The target is sporulation protein YqfC from Monoglobus.

Target sequence: MSKNKPSRKRDNQNNQPSLKEKLADAIDISKNVMLGVPLVTMVGDRELTIENYVGIIEYGEDIIRIKCKAVNVSITGKNLELKTMTDEFLYITGRFKCFSYEY

Starting minibinder sequence: SEEERFRRVAEELGKRYGVDKEIVLDLLRQKNLKNVIEIIFEDGRAKIRRRKGGEIINVEIPLELFKEIVKAQNQ

The predicted pose of the binder on its target:
Amino acid sequence: MSKNKPSRKRDNQNNQPSLKEKLADAIDISKNVMLGVPLVTMVGDRELTIENYVGIIEYGEDIIRIKCKAVNVSITGKNLELKTMTDEFLYITGRFKCFSYEY
Amino acid sequence: SEEERFRRVAEELGKRYGVDKEIVLDLLRQKNLKNVIEIIFEDGRAKIRRRKGGEIINVEIPLELFKEIVKAQNQ
Repeated sequence: MSKNKPSRKRDNQNNQPSLKEKLADAIDISKNVMLGVPLVTMVGDRELTIENYVGIIEYGEDIIRIKCKAVNVSITGKNLELKTMTDEFLYITGRFKCFSYEY
Repeated sequence: SEEERFRRVAEELGKRYGVDKEIVLDLLRQKNLKNVIEIIFEDGRAKIRRRKGGEIINVEIPLELFKEIVKAQNQ
């Protein structure tokens, strides 16, 4: 009986999780829903997901402003696109230059 | 009043983008994305799925109209 499973050694974490896996790992919804704070996940300077948002204040190519419960989020850059909005998250792509909180 | 402003804006944007003003007005009233389930943005359009009267409906508008609605919701 072979006790060695070949796939355990070939199941290497050889580089990086896929984008979908990174987005799924970033969503810890039970804690963040209880606190009501925005959870922001960035992949490099190109992709951004925000959970616990309230709404969109401004949507342009060079700026997107997002309303959250106690703070607003401002993202500036180039070619900013809002790809998906759900009641759970926002997904934004582009070339990000600045991320800031607005009180 | 804000409702009177929304009615004027809905008529103006409806004419500009060729969209029924009642659809635009309904979207203007979705302050803070209340009753919106999801929006998919592709092909220059916003594909909006939302709740209305206990039902789920789908509305599709030009992306530029969506941007104008956001602007009008925030003055």

All structures and binding effects described here are computed; none is measured.

## Candidate 1: F41L

Bottom line on F41L: much poorer predicted binding. In the starting design, F41 on the binder's first strand lies against target L82, K83 and M85 and forms a backbone hydrogen bond with K83. With leucine, the complex cannot be modeled reliably. Leucine is hydrophobic too, so the site probably needs the size or flat shape of the ring.

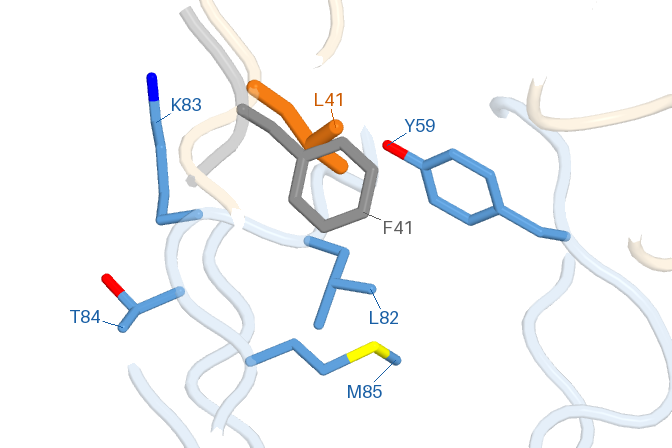
F41L near target L82, K83 and M85, with the old side chain gray, the new one orange and target residues blue. In every panel, a dashed line is a polar contact in that particular model; the discussion ignores those that don't recur across predictions.

## Candidate 2: E38Q

The E38Q variant's affinity is estimated to be lower than that of the running best, still the starting design. E38, on the same strand, rests against target T86. Glutamine keeps the shape and removes the charge, but its placement is uncertain. The single original contact does not explain why charge would matter.

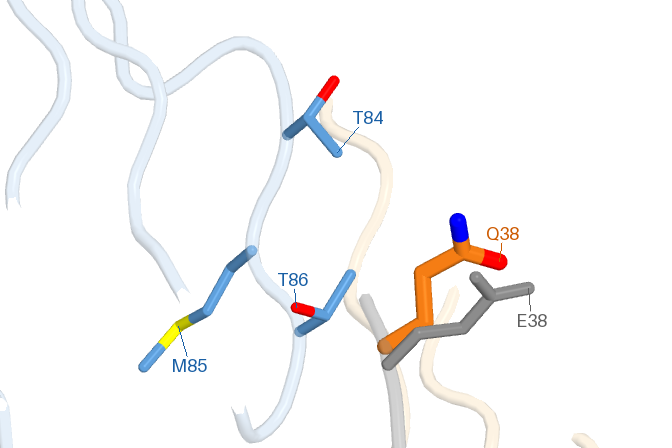
E38Q beside target T84, M85 and T86.

## Candidate 3: F41W

A first look at F41W: it seems to hurt predicted binding badly. Tryptophan offers a larger aromatic surface to target L82, K83 and M85, yet no dependable arrangement emerges. Taken with the leucine result, this suggests a space that suits phenylalanine closely.

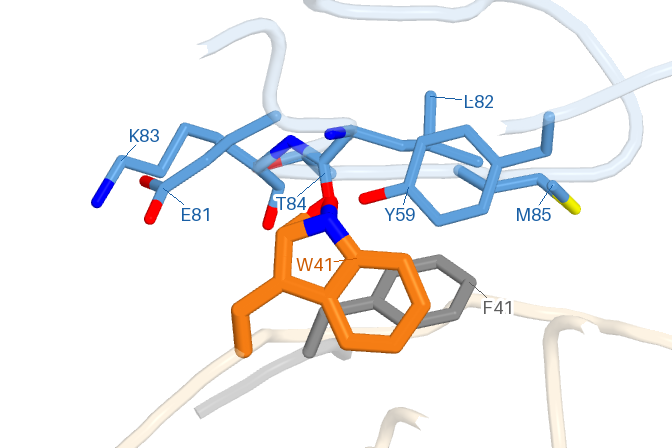
F41W with target Y59, L82, K83 and M85.

## Candidate 4: N74R

When N74R is modeled, the complex is destabilized. N74, on the binder's third helix, hydrogen-bonds to the backbone of target I56 and I57 and leans on I57. A short amide is well suited to reaching exposed backbone on a strand. Long, charged arginine may not reproduce that geometry, though its position is unresolved.

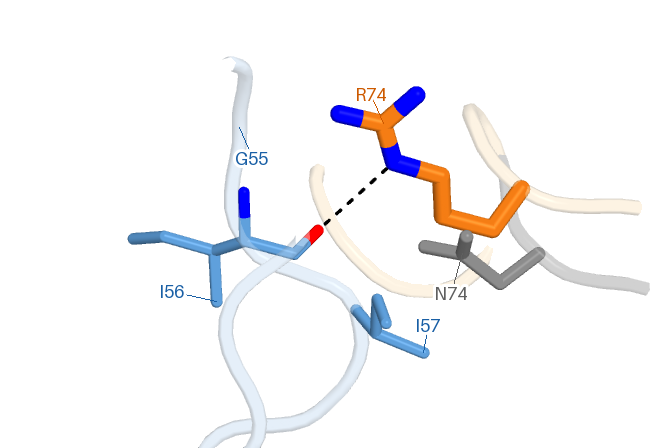
N74R next to target G55, I56 and I57.

## Candidate 5: K67I

The predicted effect of K67I on binding, judged against the running best, is a large reduction. Binder K67, also on the third helix, lies against target Y59. Lysine can lay its flexible carbon chain along an aromatic ring while keeping its charge in water. Branched isoleucine lacks that reach, a possible reason why the variant finds no clear binding mode.

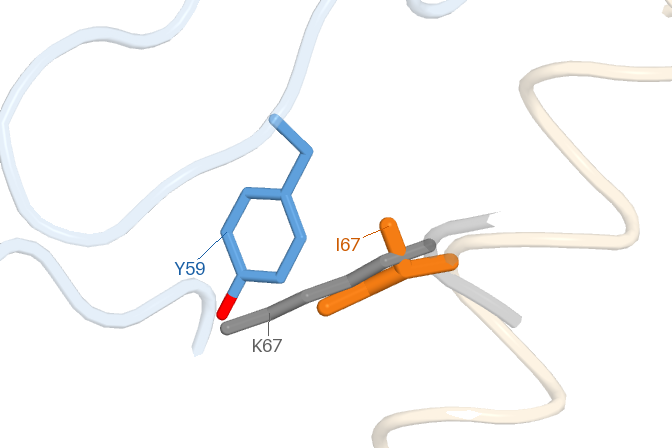
Binder K67I beside target Y59.

## Candidate 6: L63W

Against the target, the L63W form is predicted to perform far worse than the running best. Binder L63 sits a helical turn from K67 and joins it and F66 around target Y59. The variant cannot be placed with confidence; tryptophan may be too bulky for this shared space.

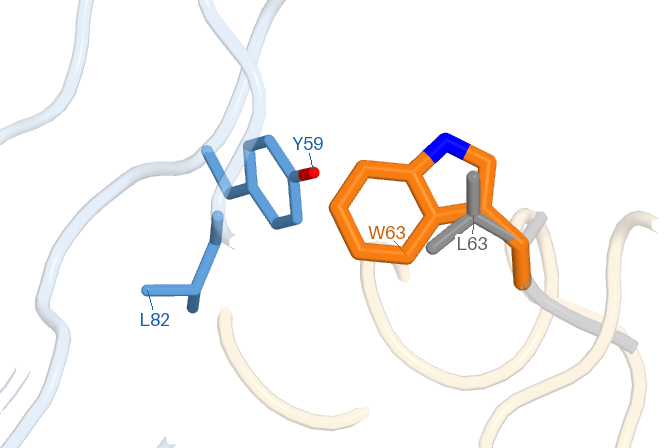
L63W, laid onto the earlier design's pose, near target Y59 and L82.

## Candidate 7: N74A

Bottom line on N74A: poorer predicted binding. Alanine favors helices, but its methyl group cannot make asparagine's hydrogen bonds to the backbone of target I56 and I57. Their loss is a plausible cause, although the model gives no trustworthy structure to check.

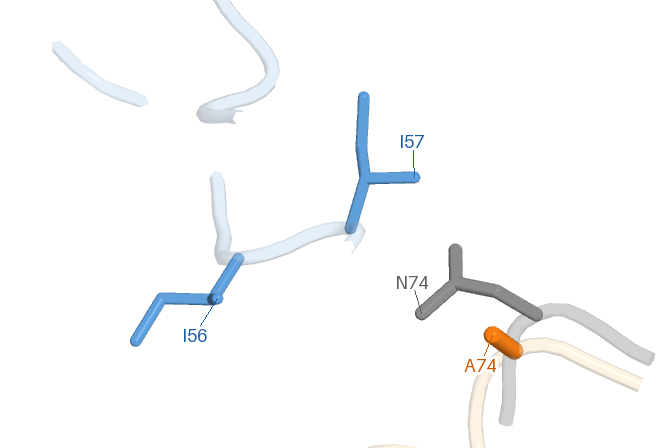
N74A beside target I56 and I57.

## Candidate 8: L33F

The L33F variant's affinity is estimated to be much higher than that of the running best. In a binder loop, L33 contacts target Y53 and M85, whereas F33 keeps only M85. Binder N32 gains contact with target G55, and binder F41 loses M85. The ring may pair well with methionine and reseat the loop, but these shifts do not fully explain so large a gain. L33F is carried forward into a new running best.

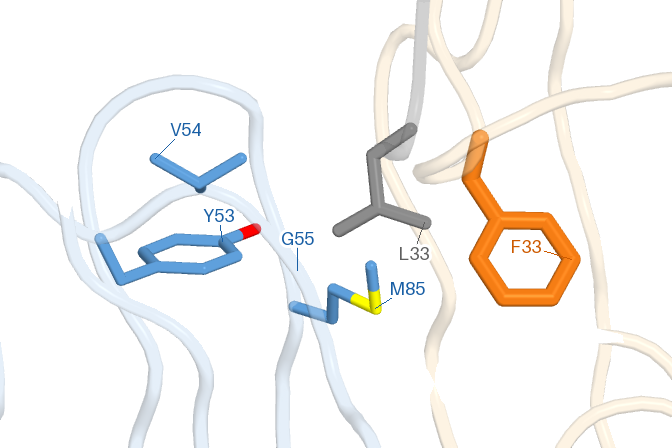
L33F among target Y53, V54, G55 and M85.

## Candidate 9: N74A

A second look at N74A, now alongside F33: it seems to hurt predicted binding severely. This time the contacts can be compared. The hydrogen bonds to the backbone of target I56 and I57 disappear, and alanine only grazes I57. This supports the inference that asparagine anchors the end of the helix.

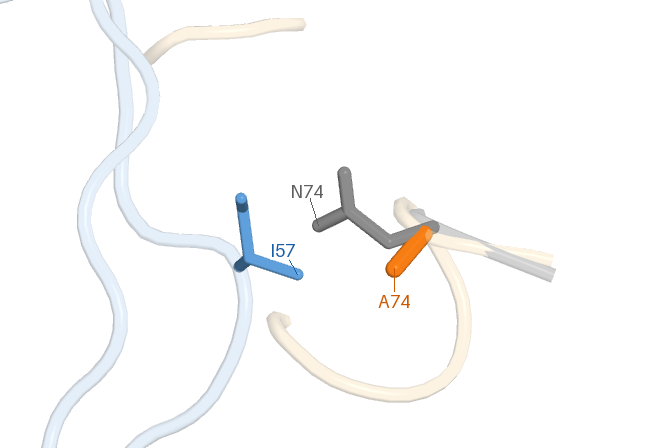
N74A near target I57, with the old binder laid onto the new pose.

## Candidate 10: F33R

When F33R is modeled, the complex is strongly destabilized. Arginine keeps the contact with target M85, adds contact and a hydrogen bond with Y53, and hydrogen-bonds to the backbone of T86. Binder N32 loses target G55. New hydrogen bonds need not mean a better interface: they may fail to repay the cost of stripping water from a charge beside a hydrophobic surface.

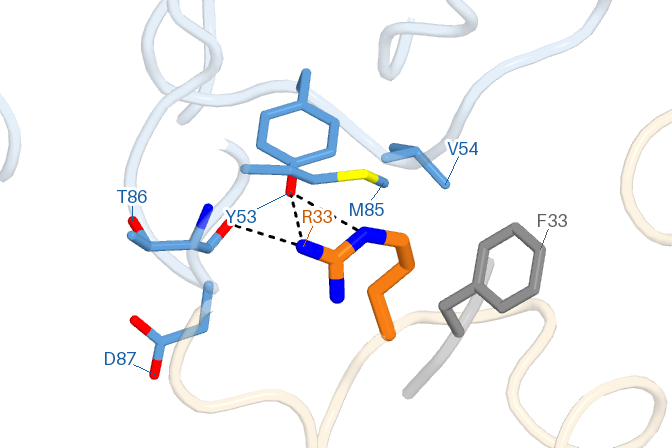
F33R with target Y53, M85 and T86.

## Candidate 11: I40S

The predicted effect of I40S, relative to the running best, is a large reduction in binding. I40, on the binder's first strand, sits against target T84. Serine gives up that contact and merely brushes target K83. Isoleucine probably supplies both nonpolar cover for the threonine and a branched shape that favors a strand.

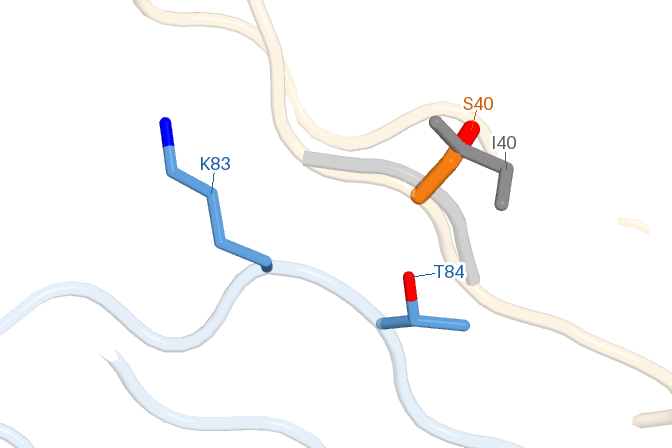
I40S opposite target K83 and T84.

## Candidate 12: I37D

Against the target, the I37D form is predicted to perform better than the running best. Position 37, on the binder's first strand, has only marginal contact with target M85, T86 and D87, both before and after the substitution. The contacts therefore do not explain the gain, and a negative charge near D87 is no obvious advantage. D37 joins F33 in the running best.

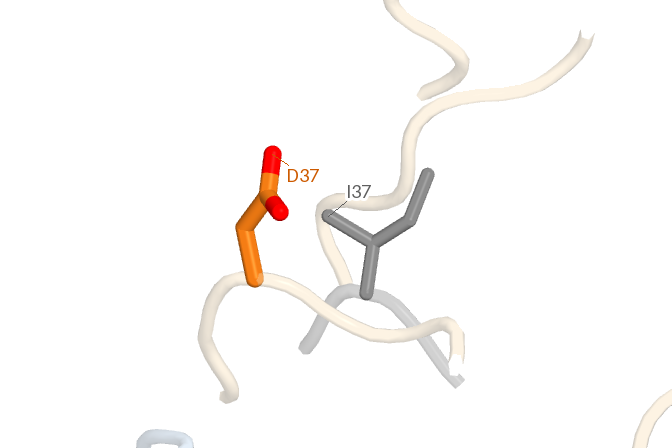
I37D, with no target residue close enough to be drawn.

## Candidate 13: F41N

Bottom line on F41N: poorer predicted binding. Asparagine retains the backbone hydrogen bond with target K83 and adds a hydrogen bond to the backbone of L82, but it loses the ring's packing against both residues. The strand pairing survives, so the missing nonpolar fit is the likely cost.

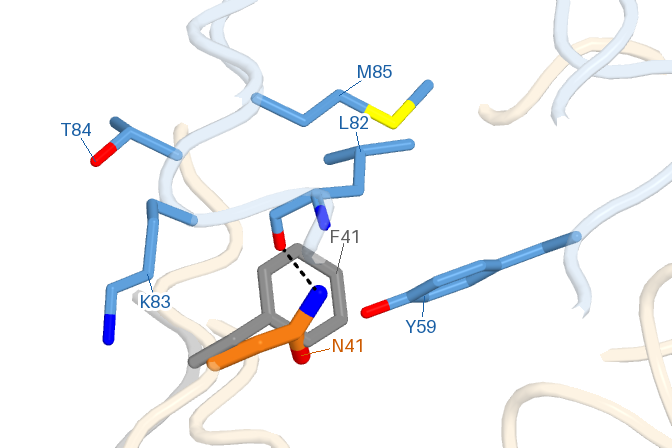
F41N near target L82, K83 and M85.

## Candidate 14: K67S

The K67S variant's affinity is estimated to be far below that of the running best. Serine is probably too short to cover target Y59 as the binder's lysine does, and the modeled arrangement is unreliable. Both a hydrophobic and a small polar replacement fare badly, pointing to lysine's length, its charge, or both.

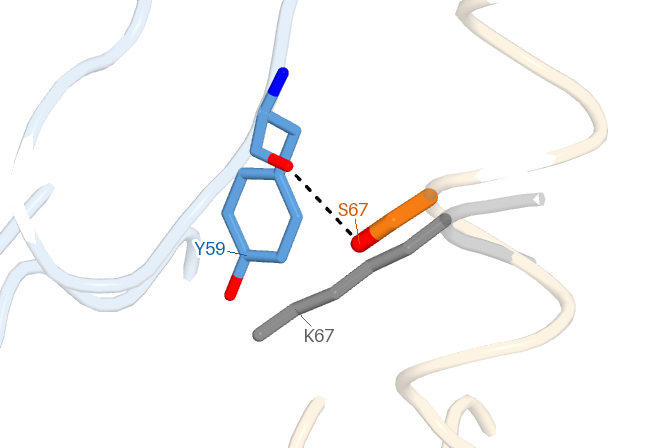
Binder K67S facing target Y59.

## Candidate 15: F41M + N74K

A first look at F41M + N74K: the pair seems very damaging to predicted binding. Methionine replaces the ring that contacts target L82 and K83. Lysine replaces the amide that, in this running best, hydrogen-bonds to the backbone of target I56 and rests on I57. No convincing complex results, and the loss cannot be assigned to either substitution alone.

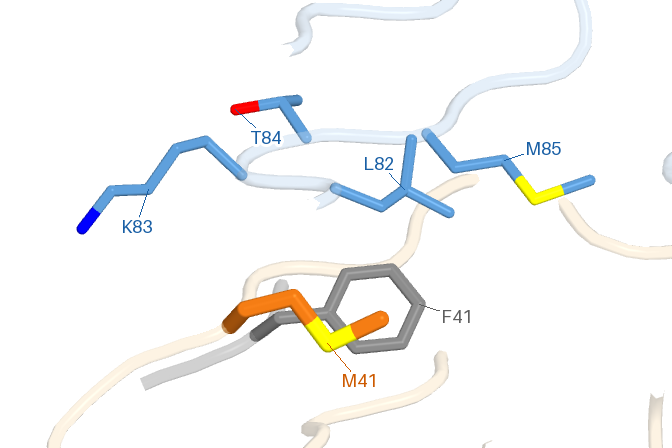
F41M beside target L82, K83 and M85.

## Candidate 16: N32Y + D37H

When N32Y + D37H is modeled, the complex is stabilized. In the binder loop, N32 contacts target V54 and G55. Y32 instead spreads across target G55, I56, I57 and K67 and forms a backbone hydrogen bond with I56. On the strand, H37 turns a glancing contact into two kinds of hydrogen bond with target D87, one between backbones and one to its side chain.

Neighbors adjust as well. Binder F33 moves from target M85 to I56, K34 reaches V54, F41 regains M85, and N74 loses its bond to the I56 backbone. A broad ring suits this largely nonpolar stretch, and histidine can donate a hydrogen bond to aspartate, but neither substitution is tested alone. Both enter the running best.

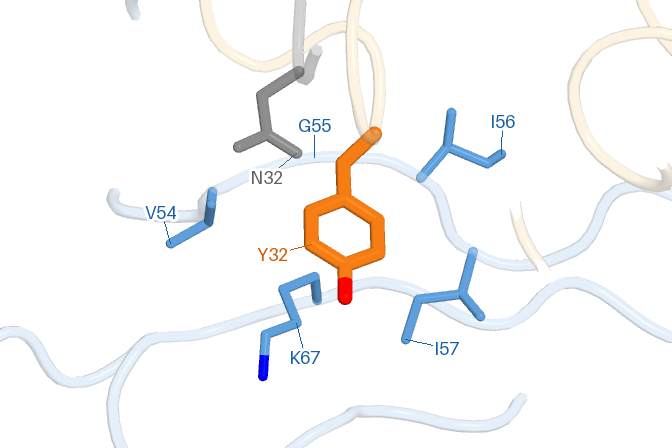
N32Y with target G55, I56, I57 and K67.

## Candidate 17: F41Y + N74Q

The predicted effect of F41Y + N74Q, judged against the running best, is a large reduction in binding. Tyrosine adds a hydroxyl to the ring that meets target L82, K83 and M85. Glutamine lengthens the amide that now hydrogen-bonds to the backbone of target I57. Both substitutions are conservative, yet the model settles on no firm arrangement. Either or both could be responsible.

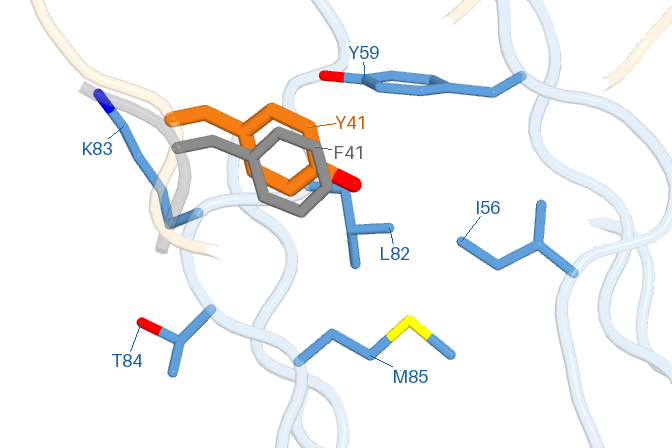
F41Y among target Y59, L82, K83 and M85.

## Candidate 18: N74Y

Against the target, the N74Y form is predicted to perform worse than the running best. Tyrosine still lies against target I57 but loses the hydrogen bond to its backbone. Binder F41 gains target Y59, while binder Y32 loses I57. A larger surface apparently does not replace a well-placed amide.

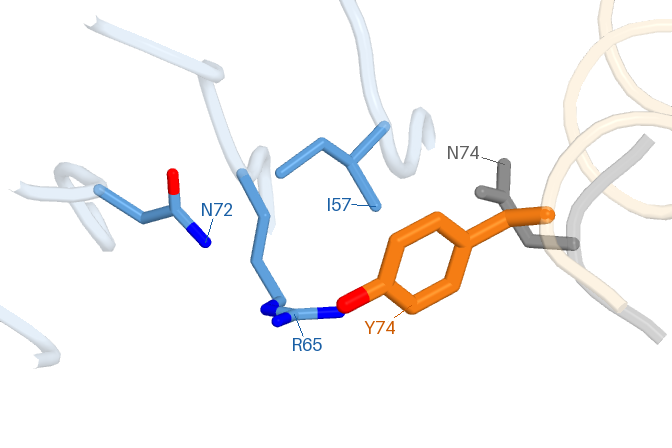
N74Y near target I57, R65 and N72.

## Candidate 19: E55R

Bottom line on E55R: predicted binding is essentially unaffected. Position 55 lies on the binder's third strand, and neither glutamate nor arginine makes lasting contact with the target, which probably explains why the charge reversal matters so little. The substitution is not kept.

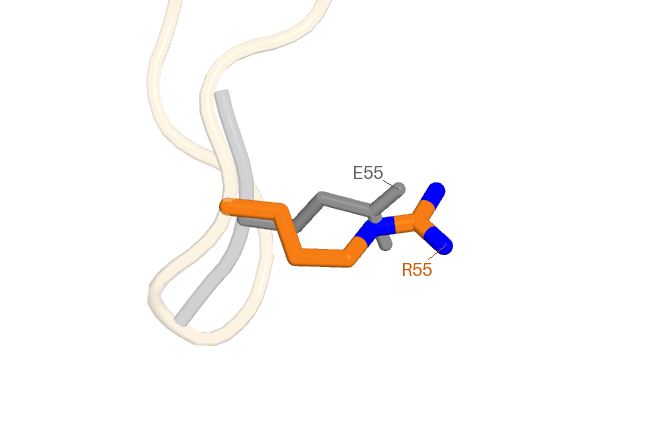
E55R, with no target residue near enough to be drawn.

## What the target wants

The best design overall is candidate 16, carrying N32Y + L33F + I37H. It is predicted to bind far better than the starting design, with a confidently modeled interface.

Final sequence: SEEERFRRVAEELGKRYGVDKEIVLDLLRQKYFKNVHEIIFEDGRAKIRRRKGGEIINVEIPLELFKEIVKAQNQ

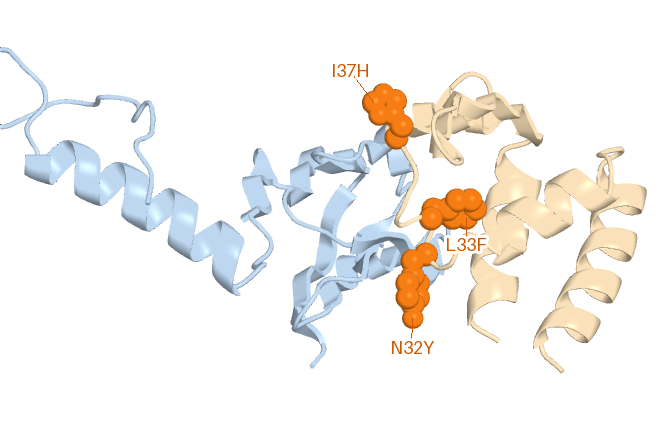
The whole final complex, with the target pale blue, the binder pale orange and side chains that differ from the start as orange spheres.

The predictions favor three cooperating parts of the binder. The first strand pairs with the target through backbone hydrogen bonds: binder H37 with D87, I39 with M85, and F41 with K83. Here the models prefer phenylalanine at 41, a branched hydrophobic side chain at 40 against target T84, and glutamate over glutamine at 38. Histidine at 37 complements target D87.

The loop presents aromatic rings at 32 and 33 to the target stretch from G55 to I57. Phenylalanine at 33 is supported by a single substitution, whereas Y32 and H37 are supported only as a pair.

The third helix surrounds target Y59 with L63, F66 and long-chained K67. Farther along, binder V70 covers target I56 to E58, and the short amide of N74 reaches the I57 backbone.

The predictions argue against replacing F41 or N74, putting arginine at 33 or tryptophan at 63, and shortening the side chains at 40 or 67. Above all, they disfavor trading close nonpolar packing for extra polar contacts.